# Changing a Minibinder Against a DUF465 Domain-Containing Protein

The target is a DUF465 domain-containing protein.

Target sequence: MTETEDNVETETFRRLERLRELRIEHRDLDDVIHRLQMDLYINEVQLRRLKKRKLLLKDQISRLESELIPDLNA

Starting binder, the first template: PEGMTEEEKRKARKILTDNIRNHIEIFEILSRIVERYEKRGDEDEEERRGMIEDFKDVMGNVASTIEKNKEAIKALQ

Predicted structure:
């Protein structure tokens, strides 16, 4: 009984930690994109690739949020 | 080369120096992102590898820009 409940709580804890990490990465990547856009010299190809990666991070965040909050996005 | 006043050189050096500082910040942020991805050690999604590869490619271009700006500053002196 205790071991099963500990495993469920451990999984929730791991998902929360991953969500926190993904949100930090999304914020950091947003900062990089902003700095590159404000630069004197803009590399449009690289900016587009970074923006695509930011969208992928947002999708990963949304998927994790759906796992933690039933009926949120599905 | 003799068309630039000392004030124009100083302004140009400041612009280049500010650009270098900004690129150092970009490099540090991306390095932190890559480090976190490499330490995750989870399921090595193909997506994760692609992200690391893209970030490292940008880091290489950022380093190249820093070097070009350093050379431009030296040419102003």

Everything here, structures and binding outcomes alike, is computed from predicted complexes and not measured.

## 1. I26T + T65S + K68R

Q: On binder helix 1, I26 packs on target V32, R35 and L36. On helix 2, T65 and K68 have no steady target contact. What happens when all three change?

A: The mutant is expected to be a stronger binder and becomes the template. T26 still packs on V32 and L36, S65 hydrogen-bonds to target D39, and R68 only grazes Y41. The new polar contact at D39 may help, but the three changes arrive together.

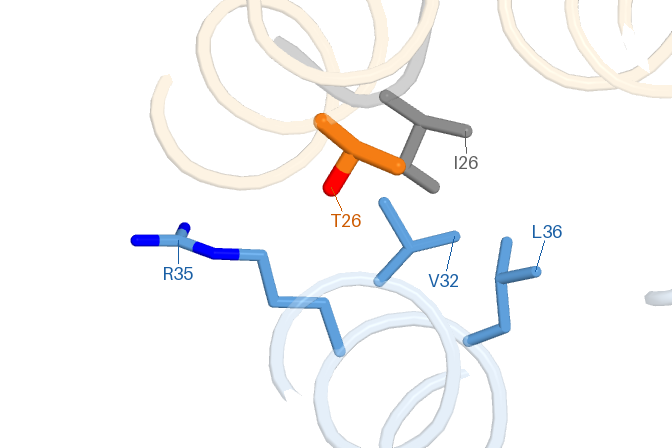
I26T on the binder, old side chain gray and new one orange, with target V32, R35 and L36 in blue. Each close-up shows one of several predicted models, with close polar atoms joined by dashes; only those that persist from model to model count as bonds in the text.

## 2. L30I + R36F + R40S

Q: L30 packs on target V32, R36 forms a salt bridge with D28, and R40, in the loop after helix 1, forms salt bridges with E21 and E25. How does the mutant compare with the template?

A: It is expected to be a much weaker binder, so the template stays. I30 keeps the V32 contact and F36 packs on E25, but S40 touches nothing steadily. Removing two positive charges facing an acidic stretch of the target is a likely cost.

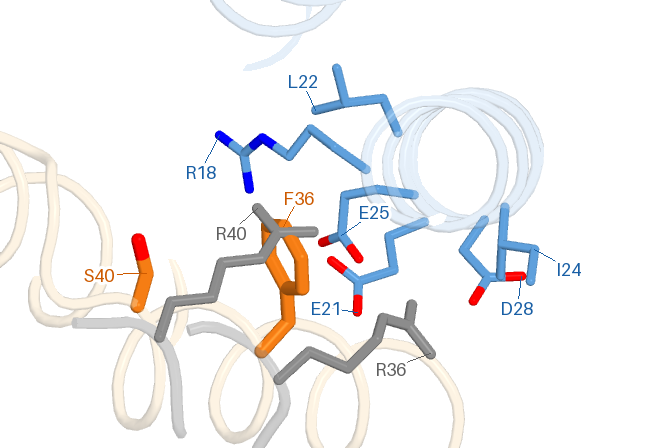
R36F and R40S on the binder, near target E21, E25 and D28.

## 3. E25R + L30H + V62I

Q: E25 packs on target R35 and forms a salt bridge with it, L30 packs on V32, and V62 on helix 2 lightly touches L36. What follows from changing all three?

A: A much weaker binder is expected, and the template is kept. The predicted complex is too uncertain to read new contacts from. One plausible factor is charge: R25 would bring a positive side chain towards the positive R35.

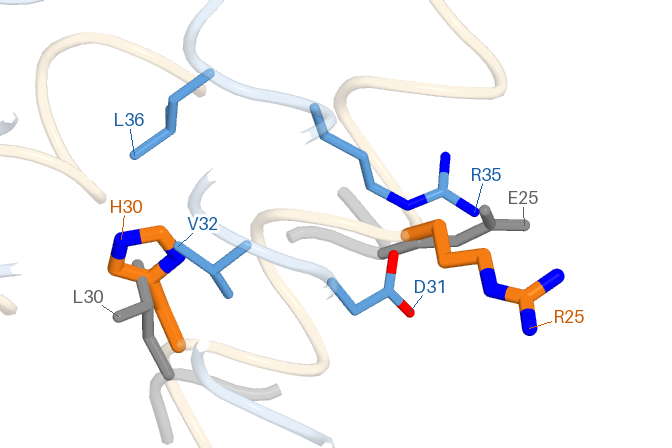
E25R and L30H on the binder, with target D31, V32, R35 and L36.

## 4. N22D + E25W

Q: Both helix 1 residues meet target R35: N22 by a hydrogen bond and packing, E25 by packing and a salt bridge. Does the pair of changes alter binding?

A: Yes: this mutant, too, is expected to be a much weaker binder, and the template holds. D22 gains a salt bridge with R35, while W25 packs on R35 without one. The negative charge has in effect moved from 25 to 22, which alone doesn't explain so large a drop.

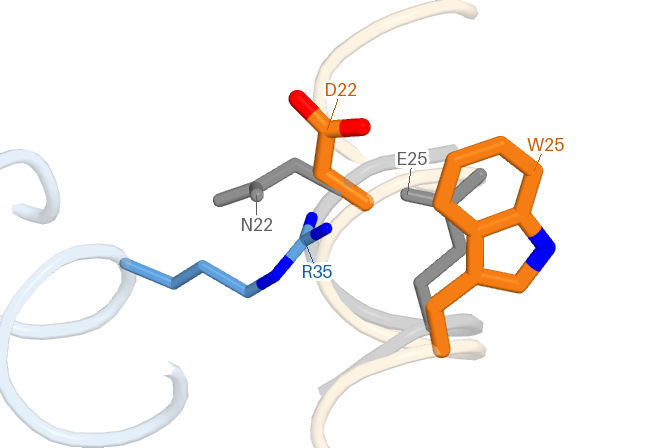
N22D and E25W on the binder, with target R35.

## 5. T26I + F55L + K56L

Q: T26 packs on target V32 and L36, F55 on helix 2 packs on L50, and K56 has no steady contact. Where does this mutant land?

A: It is expected to bind about as well as the template, which stays. I26 packs on R35 and L36, L55 only brushes L29 and L50, and L56 remains idle. N22 loses its hydrogen bond to R35, while R36 gains a salt bridge with E25; such gains and losses may offset each other.

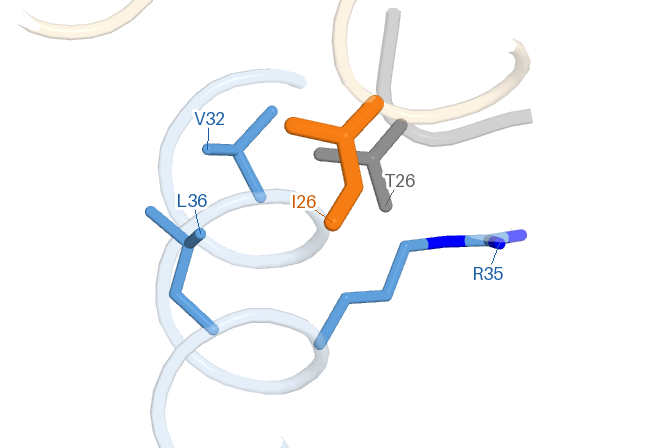
T26I on the binder, with target V32, R35 and L36.

## 6. H23S + N69K

Q: H23 hydrogen-bonds to target D39 and packs on it. N69, near the end of helix 2, has no steady contact. What do a smaller side chain at 23 and a charged one at 69 do?

A: The mutant is expected to be a stronger binder and becomes the template. S23 keeps the hydrogen bond to D39. K69 forms a salt bridge with D39 and packs on L40 and Y41, while N19 now hydrogen-bonds to the backbone of M38 and L40. A positive charge beside the acidic D39 probably contributes.

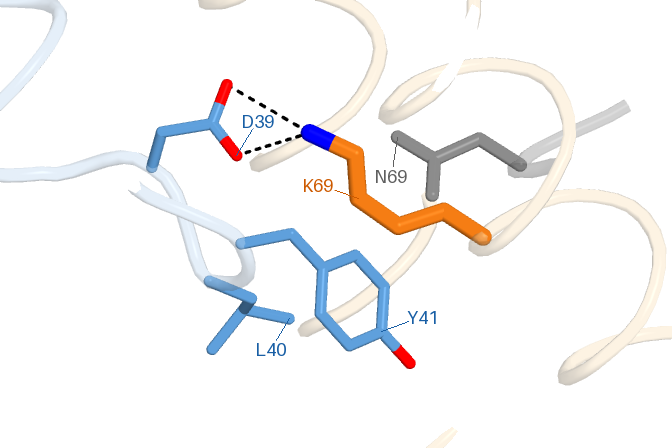
N69K on the binder, with target D39, L40 and Y41.

## 7. R36G + R49E + D54F

Q: R36 forms a salt bridge with target D28, the binder's R49 touches nothing steadily, and D54 on helix 2 forms salt bridges with target R49 and R53. Can the interface absorb all three changes?

A: It seems so: the mutant is expected to be roughly level with the template, which is retained. G36 and E49 make no steady contact, while F54 packs on target R49 and L50. That aromatic packing may make up for the lost salt bridges.

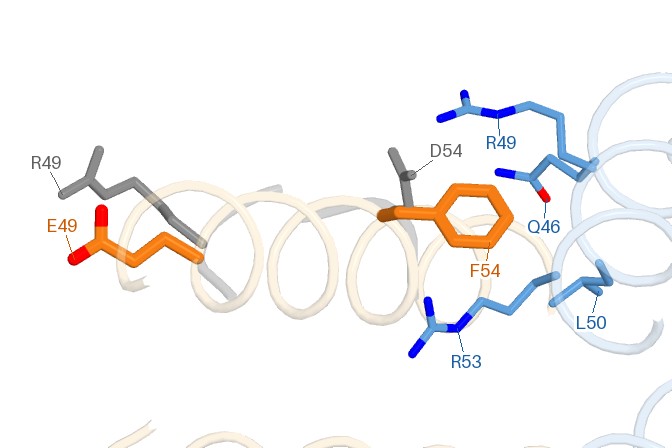
D54F and R49E on the binder, with target Q46, R49, L50 and R53.

## 8. E25D + T26N + I29R

Q: E25 packs on and salt-bridges target R35, T26 packs on R35 and L36, and I29 packs on D28, D31, V32 and R35. What does this trio do?

A: It is expected to make a much weaker binder, so the template is unchanged. D25 keeps the salt bridge but not the packing, and N26 keeps only R35. R29 gains a salt bridge with D31 but sits near the like-charged R35, a probable penalty. N19 also loses its contacts with M38, D39 and L40.

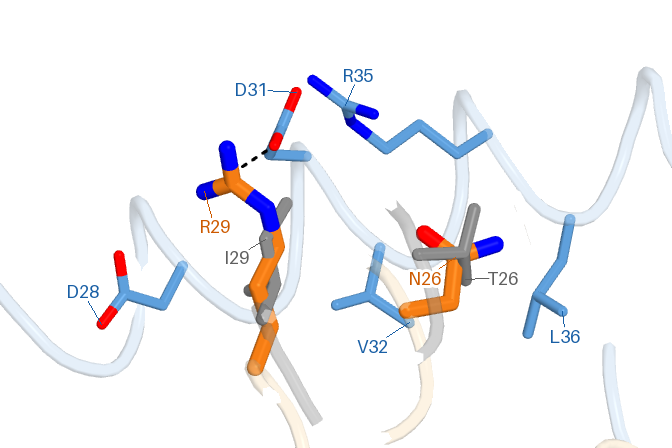
I29R and T26N on the binder, with target D28, D31, V32, R35 and L36.

## 9. R36G + R68K + K69N

Q: R36 forms a salt bridge with target D28, R68 packs on Y41, and K69 pairs with D39 while packing on L40 and Y41. How does the mutant fare?

A: It is expected to be a weaker binder, and the template remains. K68 still packs on Y41, G36 makes no steady contact, and N69 barely reaches Y41. Neutral asparagine cannot form a salt bridge with D39, which may account for part of the loss.

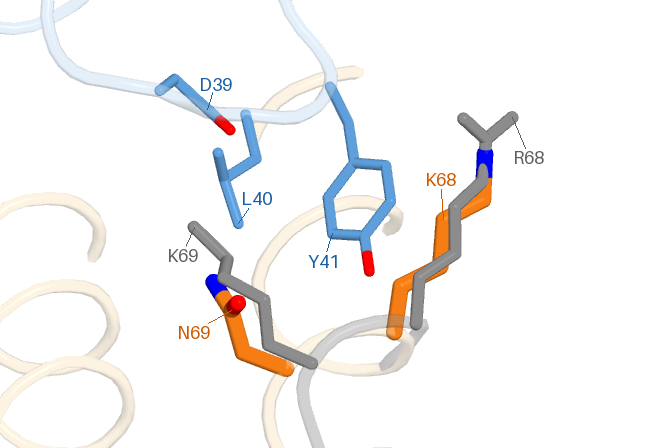
K69N and R68K on the binder, with target D39, L40 and Y41.

## 10. M51E + D54W

Q: On helix 2, M51 packs on target R53 and D54 forms salt bridges with R49 and R53. What if the acid at 54 becomes aromatic while 51 becomes acidic?

A: Little changes: the mutant is expected to match the template closely, and the template is kept. E51 forms a salt bridge with R53, and W54 packs on Q46, R49 and L50. The negative charge near R53 is relocated, not lost, which may explain the balance.

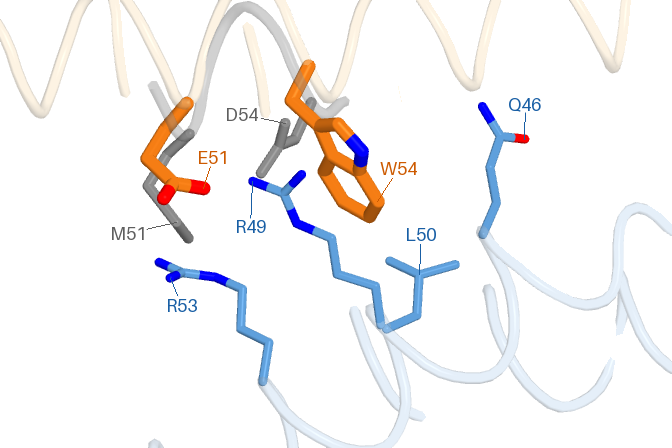
D54W and M51E on the binder, with target Q46, R49, L50 and R53.

## 11. N19R + K69L

Q: N19 hydrogen-bonds to the backbone of target M38 and L40 and packs on D39 and L40. K69 forms a salt bridge with D39 and packs on L40 and Y41. What happens when both change?

A: The mutant is expected to be a weaker binder, so the template stands. R19 only skims L40, and L69 has no steady contact. Uncharged leucine cannot pair with D39, and N19's hydrogen bonds go too; the two effects can't be separated.

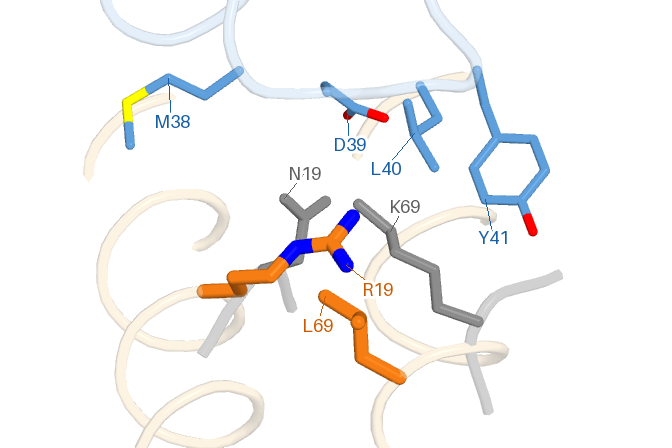
N19R and K69L on the binder, with target M38, D39, L40 and Y41.

## 12. S23I + I33V + K69R

Q: S23 hydrogen-bonds to target D39, I33 packs on D28, and K69 pairs with D39 and packs on L40 and Y41. What does this combination do?

A: A much weaker binder is expected, and the template stays. R69 keeps the salt bridge and adds a hydrogen bond to Y41, so lost charge at 69 is not the explanation. I23 packs on D39 but cannot hydrogen-bond through its side chain, a possible cost. V33 barely meets D28, and N19 loses its contacts with M38, D39 and L40.

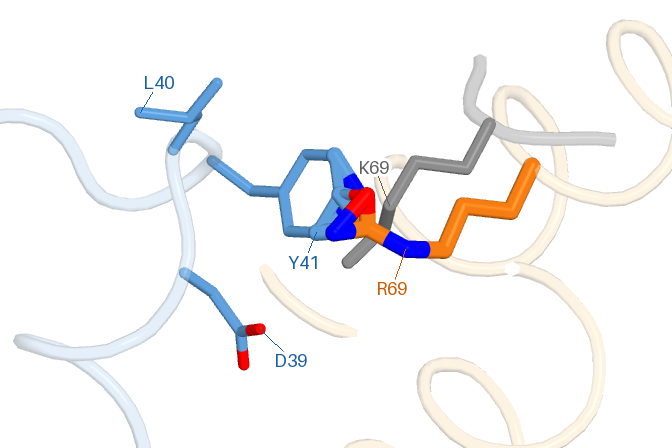
K69R on the binder, with target D39, L40 and Y41.

## 13. T26V + S65L + R68I

Q: T26 packs on target R35 and L36, S65 hydrogen-bonds to D39 and packs on Y41, and R68 packs on Y41. How do three greasier side chains compare?

A: The mutant is expected to be a much weaker binder, leaving the template in place. V26 keeps both contacts, L65 packs on Y41 without the hydrogen bond, and I68 touches nothing steadily. Losing polar partners near D39 probably hurts, and N19's contacts there vanish as well.

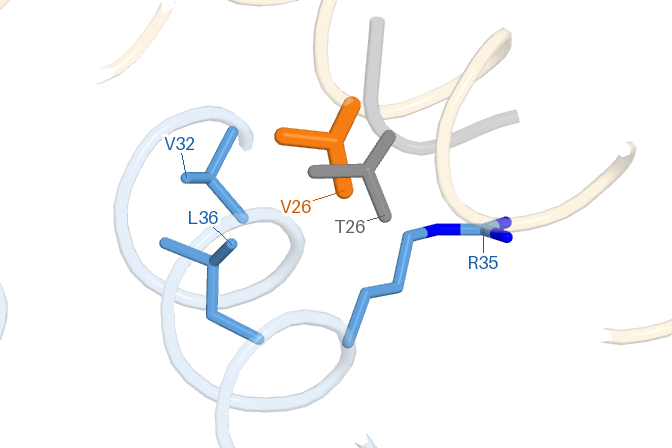
T26V on the binder, with target V32, R35 and L36.

## 14. L16H + R21K + F55Y

Q: L16 lightly touches target L40, R21 makes no steady contact, and F55 packs on L29 and L50. What do these changes bring?

A: The mutant is expected to be a stronger binder and becomes the template. H16 packs on L40, K21 stays idle, and Y55 packs on E25 and hydrogen-bonds to it. Tyrosine's hydroxyl, absent from phenylalanine, may help here, though no mutant tests it alone.

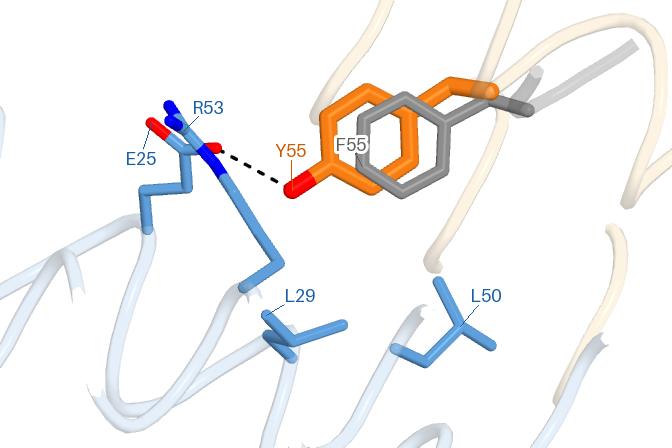
F55Y on the binder, with target E25, L29, L50 and R53.

## 15. R36K + D57G + V58L

Q: R36 packs on target I24 and forms a salt bridge with D28, D57 grazes Q46, and V58 packs on Q46 and L50. Do these substitutions preserve binding?

A: No: the mutant is expected to be a much weaker binder, and the template is retained. K36 barely touches I24, G57 makes no steady contact, and L58 packs on L36 and L50. Contacts from I15 and H16 to L40 also disappear. The contacts don't single out a cause.

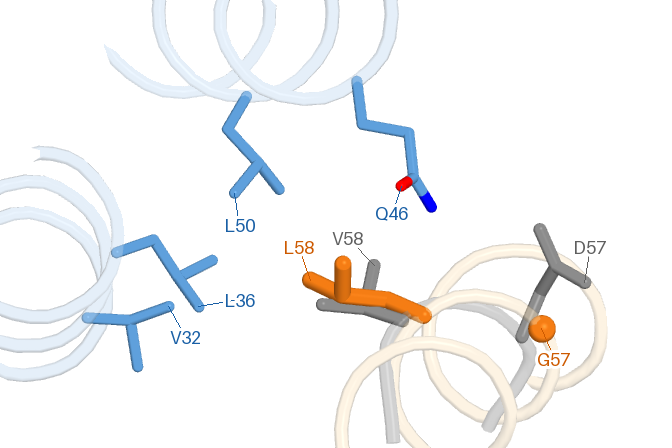
V58L and D57G on the binder, with target V32, L36, Q46 and L50.

## 16. N22S + M51Q

Q: N22 packs on target R35 and hydrogen-bonds to its side chain and backbone, while M51 packs on R53. What do two polar replacements do?

A: Binding is expected to be about the same, so the template doesn't change. S22 keeps a hydrogen bond to R35 but loses the packing; Q51 packs on R53 and adds a hydrogen bond. Both new side chains are polar and uncharged, which may be enough to hold these contacts.

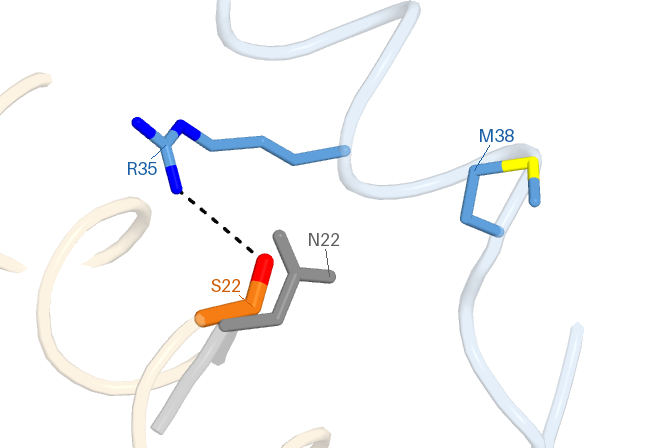
N22S on the binder, with target R35 and M38.

## 17. N22E + I29E + K69M

Q: N22 hydrogen-bonds to target R35, I29 packs on D28, D31, V32 and R35, and K69 pairs with D39 while packing on L40 and Y41. What is the combined effect?

A: The mutant is expected to be a much weaker binder, and the template survives. E22 barely touches R35, and M69 keeps its packing but not the salt bridge. E29 lies near D28, where like charges likely repel.

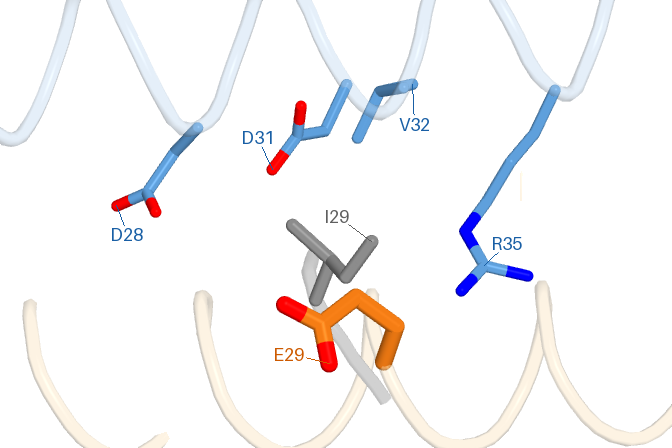
I29E on the binder, with target D28, D31, V32 and R35.

## What this target wants from a binder

The best design overall is the mutant from trial 14, expected to be a far stronger binder than the start.

Final sequence: PEGMTEEEKRKARKIHTDNIKNSIETFEILSRIVERYEKRGDEDEEERRGMIEDYKDVMGNVASSIERKKEAIKALQ

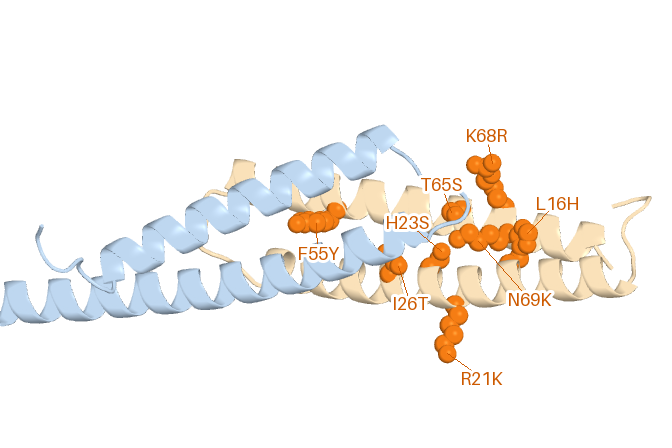
The whole final complex, target pale blue and binder pale orange, with side chains that differ from the start as orange spheres.

The predictions favor a helix 1 that combines an uncharged, aliphatic residue at 29, facing V32 among charged neighbors, with E25 against R35. Both charged replacements at 29, and all three replacements at 25, appear in much weaker mutants, though always with other changes. At 22, a small polar residue seems enough; the acidic versions do poorly, again in company.

Around D39, they favor polar N19, S23 and S65 with a lysine at 69. Every later replacement of K69 sits in a weaker mutant, even arginine, so charge is not the whole story there.

Positions 51 and 54 look tolerant: polar, charged or aromatic side chains there can leave binding about level. Y55 is promising but untested alone, and R36 remains ambiguous, since losing it is tolerated in one combination and not in others. What the predictions advise against is charge at 29, and greasy side chains where D39 has polar partners.